Student: How does a nanobody grip a site where exposed aromatic and aliphatic side chains lie between charged ones? My target is TssL, long form, a type VI secretion system protein from an unclassified Pseudoalteromonas.

Target sequence: MVVKKSNDRIRISIKSESLFNQGNSQLLPSFQPILEKLALSLEGTKGRILITGHTDDTPISTDRYPSNWHLSLARATQVANSMAKSTNLSGRLWPEGKGAAEPIASNSDSASRSLNRRIEIDLLF

Starting nanobody: QVQLQESGGGLVQAGGSLRLSCAASGTTFSNVIMGWYRQAPGKQREWVAGIFNERRPKYADFVKGRFTISRDNAKNTVFLQMNSLKPEDTAVYYCNRHELGGGGRPSPWGKGTQVTVSS

In silico complex, binder last:
């Protein structure tokens, strides 16, 4: 989990492997308490909370996930649903999927590809 | 029970345009992707375009700006505007509802609408 502050937002980046099993959008039980703590800390703030899913460039096309966009959006939606569960955040949470369109590292090796498989949670000022 | 009916297909010359419509009943657009798919003879069905909430359309790479998905919530209808059509766009086009929660399963497929692009 990496936290960065910029002029227009606070960004929390979480590797997808901490949140989900491979190819899945169901949240791992081990991370649910961490998401709950994060959600409670955001209740004292104002503004939109954008939750963006990202994949690496390995193409997927299954009945459940027809594209990387579908998987990334499903993952962002599940994070948003978990954060809304015991908080007042539901109207502020905005799930988004980017599929593989916005890499932050090369897709050429395993370590770099793992950096692209992530959820970004943005508190917008 | 979700019911989806596609229409608007036909025969057009390469470079031409068509607008496909998908009338939906028994569904809501909340927490779902409404999408267009296509299946050419001998090929697997492939995703073309999707819209999650009315403000965030997405497209398969092969679309390259030629198609636009939109929806009219008052009429419970999804559209696919198809411009600059090529012969490789020839296929049966389907719309479908993709639920993001509860297993992420698409709705049953309808009959689709045939698009034929001649050279």
């Amino acid at each position: 989990m990496v936290v960065k502050k910029s002029n227009d937002r606070i960004r929390i980046s979480i590797k997808s492997e901490s949140l989900f099993n491979q190819g899945n959008s169901q949240l791992l039980p081990s991370f649910q308490p961490i998401l709950e703590k994060l959600a409670l800390s955001l209740e004292g703030t104002k503004g939109r909370i954008l939750i963006t899913g990202h994949t690496d460039d390995t193409p997927i096309s299954t009945d459940r996930y027809p594209s990387n966009w579908h998987l990334s959006l499903a993952r962002a939606t599940q994070v948003a649903n978990s954060m809304a569960k015991s908080t007042n955040l539901s109207g502020r949470l905005w799930p988004e999927g980017k599929g593989a369109a916005e890499p932050i590292a090369s897709n050429s090796d395993s370590a770099s590809r793992s950096l692209n498989r992530r959820i970004e949670i943005d508190l917008l000022f | 029970q979700v019911q989806l009916q596609e229409s608007g297909g036909g025969l057009v010359q390469a470079g031409g345009s068509l607008r496909l419509s998908c009338a939906a009943s028994g569904t809501t657009f909340s927490n779902v992707i409404m999408g267009w798919y296509r299946q050419a003879p001998g090929k697997q069905r492939e995703w073309v375009a999707g819209i999650f909430n009315e403000r965030r359309p997405k497209y398969a790479d092969f679309v390259k700006g030629r198609f636009t998905i939109s929806r009219d919530n008052a009429k419970n209808t999804v559209f696919l505007q198809m411009n600059s059509l090529k012969p490789e766009d020839t296929a049966v086009y389907y719309c479908n509802r993709h639920e993001l929660g509860g297993g992420g399963r698409p709705s049953p497929w309808g009959k689709g609408t045939q698009v034929t692009v001649s050279s």

Tutor: It has to cover the greasy surface while giving polar groups a partner or access to water. The target offers a helix bearing Trp69, His70 and Leu73, a loop with Arg64 and Pro66, and a strand with Trp94 and Glu96. All structures and binding outcomes here are computed by a prediction model, not measured. Numbering is sequential along each chain, without an antibody scheme.

Student: With that nanobody as the template, what does I33E+F52L do?

Tutor: It is predicted to be very damaging. In the template, Ile33 of CDR1 rests against the target's Trp69, His70 and Leu73, and Phe52 of CDR2 against Leu73 and Pro95. The variant has no reliable pose. Burying a carboxylate is probably costly, but the smaller residue at 52 may share the blame.

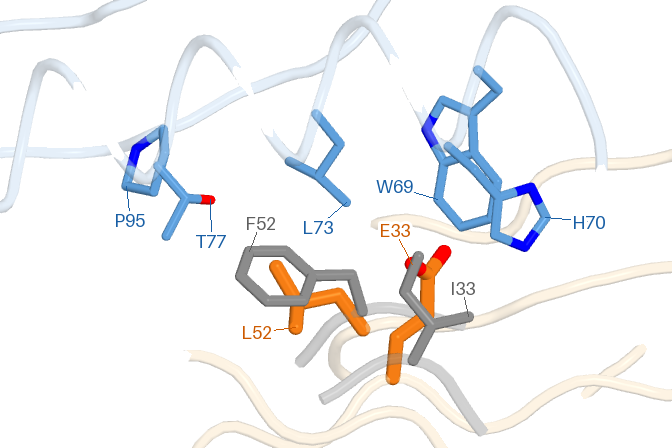
I33E+F52L overlaid on the template's pose near target Trp69, His70, Leu73 and Pro95, with old side chains gray, new ones orange and target residues blue. The close-ups each come from a single predicted structure, whose polar contacts are dashed; the description keeps to bonds found in a majority of the models.

Student: What about L100F, in CDR3?

Tutor: Predicted binding is weaker. Leucine and phenylalanine both lie against the target's Leu73, Ala74 and Thr77, so the contacts don't explain it. A flat, rigid ring may simply fit this stretch of helix less well.

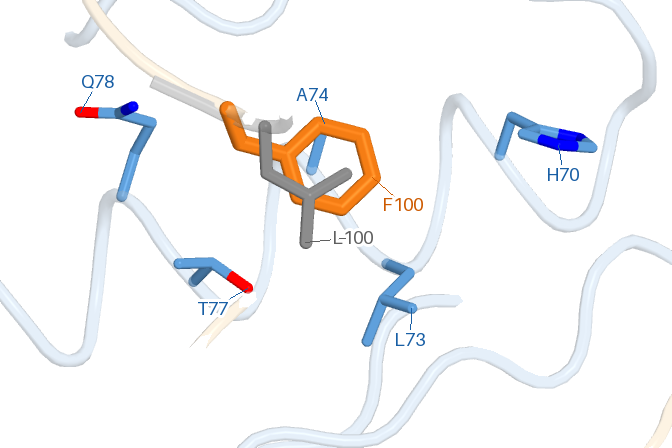
L100F beside target Leu73, Ala74 and Thr77.

Student: And G50Y+P106R?

Tutor: That pair is predicted to be very harmful. The binder's Gly50, in CDR2, only grazes target Trp69, and Pro106, in CDR3, only grazes Asp63. With both enlarged, no dependable pose emerges. Crowding or altered loop shape could be responsible, and this variant cannot separate the mutations.

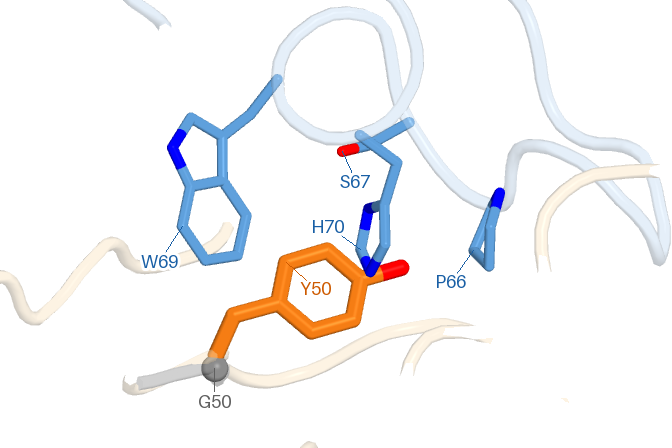
G50Y overlaid on the template's pose near target Trp69 and His70.

Student: How does K58N fare?

Tutor: It is predicted to be advantageous, and becomes the template. This CDR2 position leans on the target's Trp69 before and after, while binder Phe52 loses touch with Pro95. The contacts show no obvious gain, though a short, neutral amide may sit more comfortably here than a long, charged lysine.

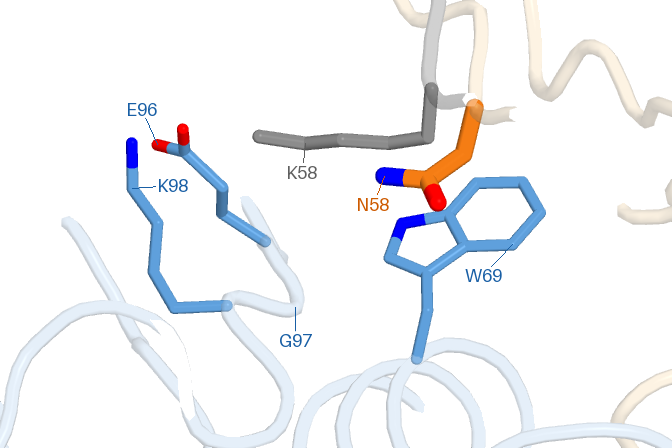
K58N with target Trp69, Glu96 and Lys98.

Student: What happens with N58L+G103W?

Tutor: Predicted binding is much weaker. The binder's Asn58 had been against target Trp69, and Gly103 of CDR3 had brushed Arg64, but the variant cannot be placed with confidence. Tryptophan may be too bulky for a glycine-rich loop, although leucine's part is unknown.

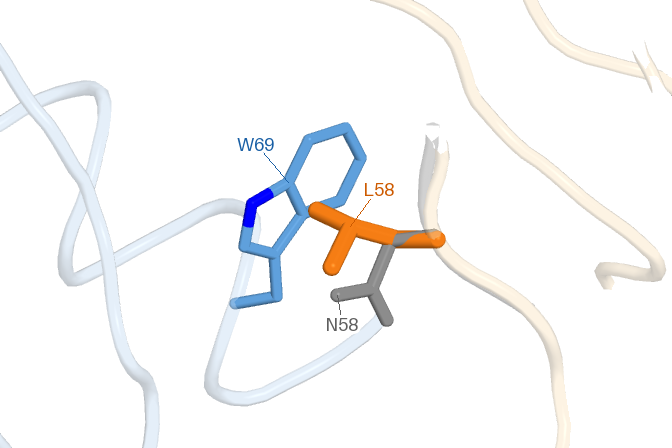
N58L overlaid on the template's pose beside target Trp69.

Student: And S30I+H98F?

Tutor: This is predicted to be helpful, and both mutations enter the template. Position 30, in CDR1, has no lasting target contact either way. In CDR3, Phe98 gives up histidine's hydrogen bond to the target's Arg64 backbone, but keeps the packing on Arg64, Pro66 and His70 and adds Tyr65. The backbone of binder Gly103 also gains a hydrogen bond to Tyr65. The larger ring is a plausible cause, though neither mutation is isolated.

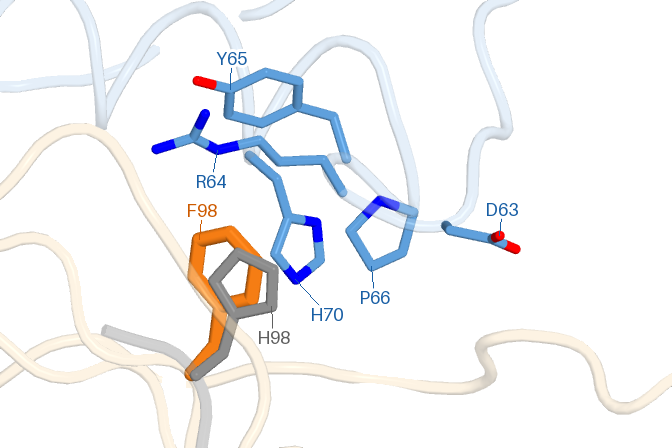
H98F among target Arg64, Tyr65, Pro66 and His70.

Student: What does R55G do in CDR2?

Tutor: It is predicted to be severely damaging. Binder Arg55 lies on the target's Trp94, whereas glycine makes no stable contact. Neighboring Arg56 takes up Trp94 and is no longer near the like charge of target Lys98, but binder Ile33 loses His70 and framework Trp47 loses Pro66. Those distant losses suggest that a more flexible CDR2 lets the whole nanobody shift.

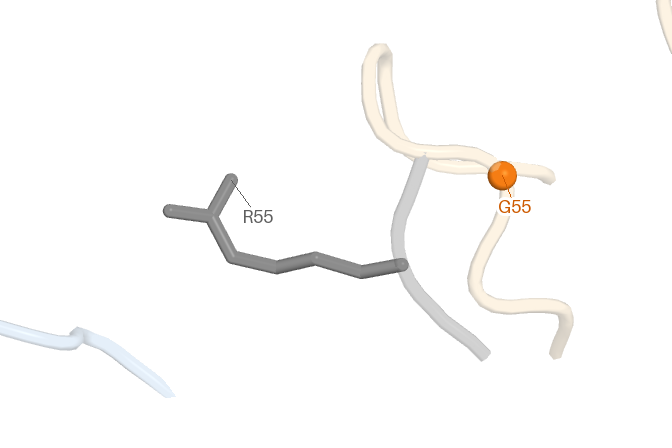
R55G, with the previous binder overlaid on the variant's pose.

Student: How about F98Y?

Tutor: Predicted binding is stronger, so Tyr98 joins the template. It packs on the target's Arg64, Pro66 and His70 and restores the hydrogen bond to the Arg64 backbone. Its contact with Tyr65 goes, as does binder Gly103's bond to Arg64. Tyrosine seems to combine phenylalanine's broad ring with a hydrogen bond donor, which histidine also had.

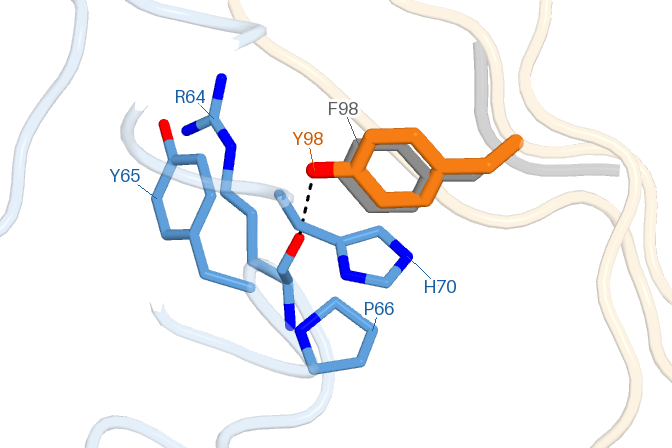
F98Y with target Arg64, Tyr65, Pro66 and His70.

Student: What about G50Y on its own?

Tutor: It is predicted to be very harmful, and again yields no trustworthy pose. Binder Gly50 sits at the edge of target Trp69, and having no side chain probably leaves room for that indole. This mutation could have accounted for the earlier result with P106R, which remains untested alone.

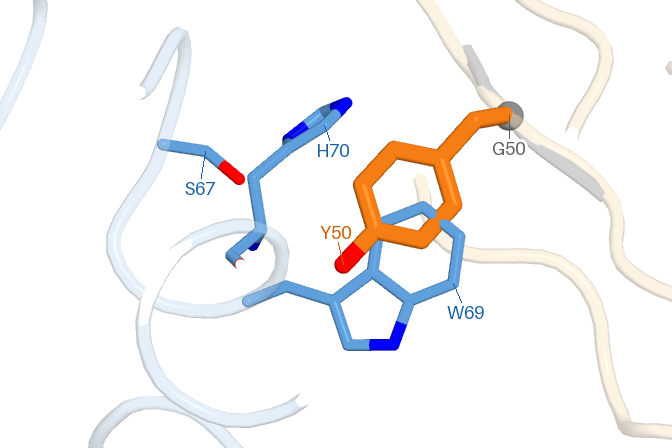
G50Y overlaid on the template's pose near target Ser67, Trp69 and His70.

Student: And I33L?

Tutor: Predicted binding is weaker. Isoleucine reaches the target's Trp69, His70 and Leu73, but leucine keeps only Trp69. Binder Phe52 also loses Trp69, and a new hydrogen bond from framework Tyr37 to His70 apparently cannot compensate. The two side chains are isomers, so where they branch seems to matter.

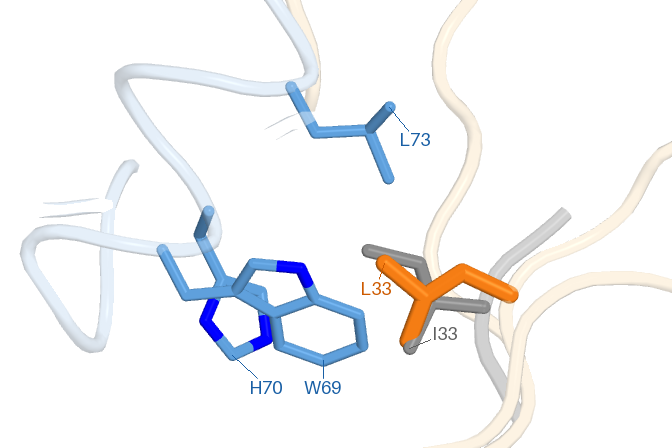
I33L against target Trp69, His70 and Leu73.

Student: What comes of Y98V?

Tutor: It is predicted to be highly damaging. Valine still touches the target's Pro66 and His70, but loses both the packing and the hydrogen bond at Arg64. Binder Gly103 also loses its backbone bonds to Ser25 and Tyr65. The longer aromatic side chain probably helps hold the rest of CDR3 in place.

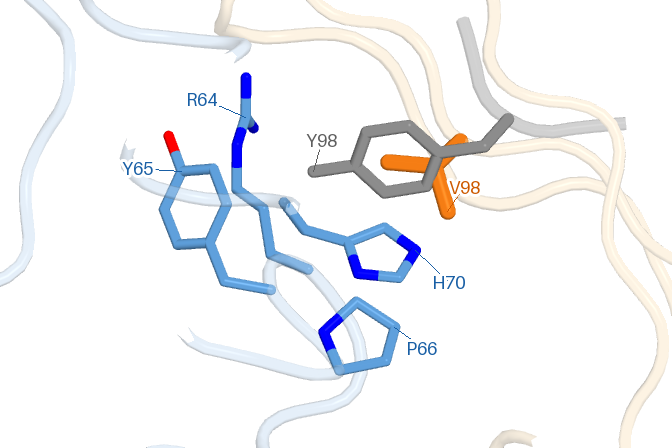
Y98V near target Arg64, Pro66 and His70.

Student: And F52K+Y98H?

Tutor: Predicted binding is far weaker, with no convincing pose. In the template, Phe52 covers target Trp69 and Leu73, while Tyr98 engages Arg64, Pro66 and His70. Histidine supported a pose in the starting design, so I suspect the lysine's charge against that hydrophobic surface, although both mutations may contribute.

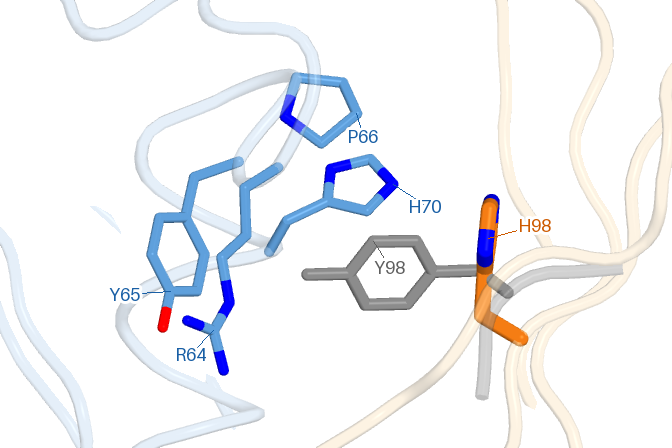
Y98H overlaid on the template's pose near target Arg64, Pro66 and His70.

Student: What does G103D do?

Tutor: It is predicted to be harmful. Binder Gly103 makes backbone hydrogen bonds to the target's Ser25 and Tyr65. Asp103 bonds to Arg64 instead, also through its backbone, and the flanking Gly102 and Gly104 lose their bonds to that arginine. No salt bridge appears. Glycine probably allows a loop shape that aspartate adopts less easily.

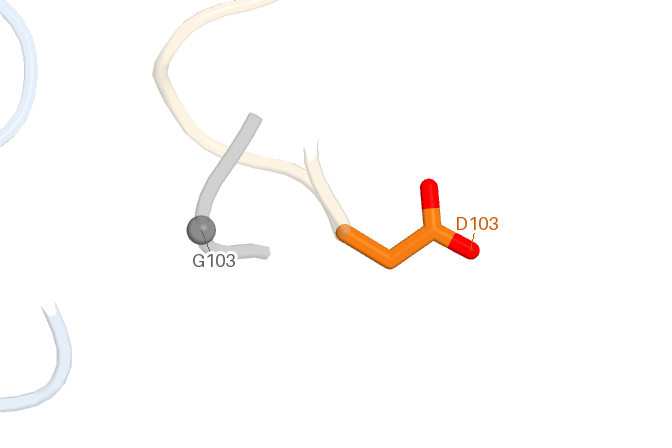
G103D, with the previous binder overlaid on the variant's pose.

Student: How does I51S+R55S compare?

Tutor: It is predicted to be tolerated, with about no change, and the template stays. CDR2 position 51 only skims target Trp69 either way. In this template, Arg55 packs on Trp94 and Glu96, hydrogen bonds to the Pro95 backbone and forms a salt bridge with Glu96. Ser55 keeps just a hydrogen bond to Glu96. So arginine appears dispensable, at least alongside I51S, and glycine's trouble may have been flexibility or the lack of any side chain.

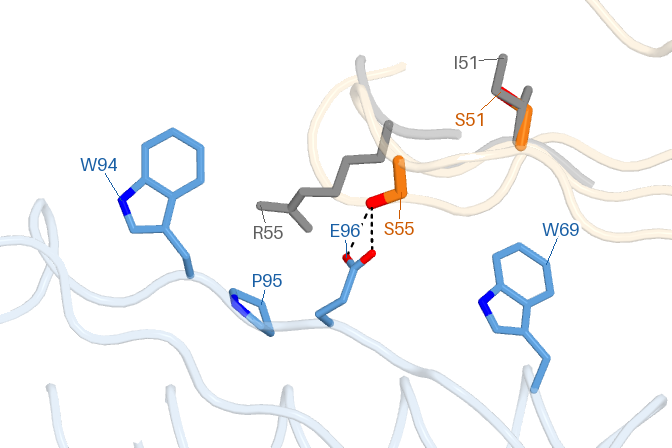
I51S+R55S with target Trp69, Trp94, Pro95 and Glu96.

Student: What about F52W+G104Y?

Tutor: This pair is predicted to be very damaging. Binder Trp52 keeps target Trp69 and Leu73 and adds Pro95, while Tyr104 trades glycine's backbone bond to Arg64 for packing on Asp63 and Arg64. Elsewhere, binder Ile33 loses His70, Leu100 loses Thr77 and Gly103 loses its bond to Ser25. The added bulk seems to disturb the existing fit, though either ring could be responsible.

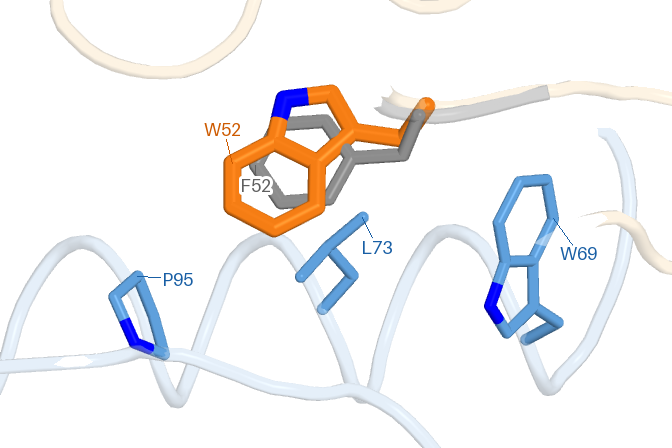
F52W beside target Trp69, Leu73 and Pro95.

Student: And G101E?

Tutor: It is predicted to be harmless, with no real gain, so the template is unchanged. Gly101 of CDR3 hardly reaches the target's Gln78, and glutamate makes no persistent contact. It probably points into water, where a charge costs little.

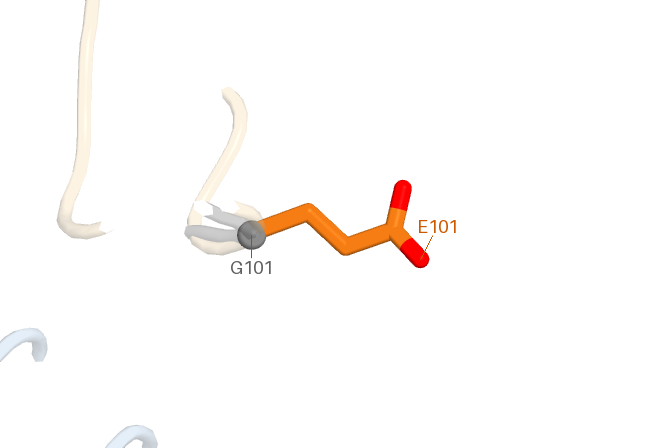
G101E in the binder, with no target residue close enough to be drawn.

Student: Which design comes out best overall?

Tutor: The one carrying S30I+K58N+H98Y. Its predicted binding is much stronger than the starting nanobody's, and its interface is modelled with confidence.

Final sequence: QVQLQESGGGLVQAGGSLRLSCAASGTTFINVIMGWYRQAPGKQREWVAGIFNERRPNYADFVKGRFTISRDNAKNTVFLQMNSLKPEDTAVYYCNRYELGGGGRPSPWGKGTQVTVSS

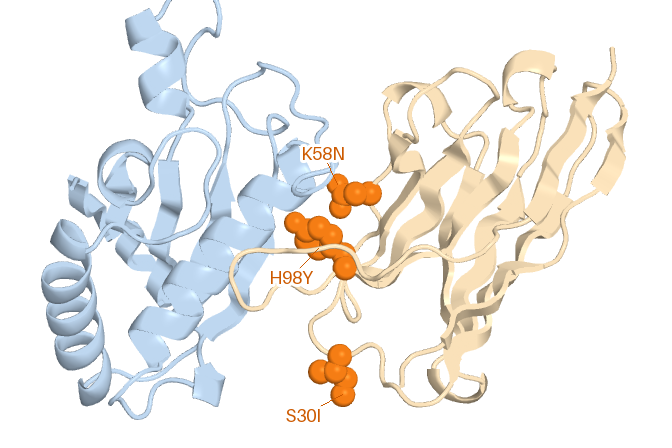
The final complex, with the target pale blue, the binder pale orange and side chains that differ from the start as orange spheres.

Student: So what does this target want from a binder?

Tutor: The predictions favor a closely fitted hydrophobic cover for the target's helix. Binder Ile33 and Phe52 meet Trp69 and Leu73, Leu100 lies along Leu73, Ala74 and Thr77, and framework Tyr37 and Trp47 flank Pro66. Beside Trp69, they favor glycine at 50 and asparagine over lysine at 58.

At the target's Arg64 loop, they favor an aromatic donor at binder position 98, with tyrosine the best tried, and glycines at 102 to 104 making backbone hydrogen bonds. Near Glu96, position 55 appears to accept arginine or serine, while position 101 can carry a charge.

They disfavor tyrosine at 50, valine at 98, glycine at 55 and aspartate at 103, and even the conservative I33L and L100F. Charges at 33 or 52 and large rings at 103 or 104 also look risky, though that evidence comes only from paired mutations.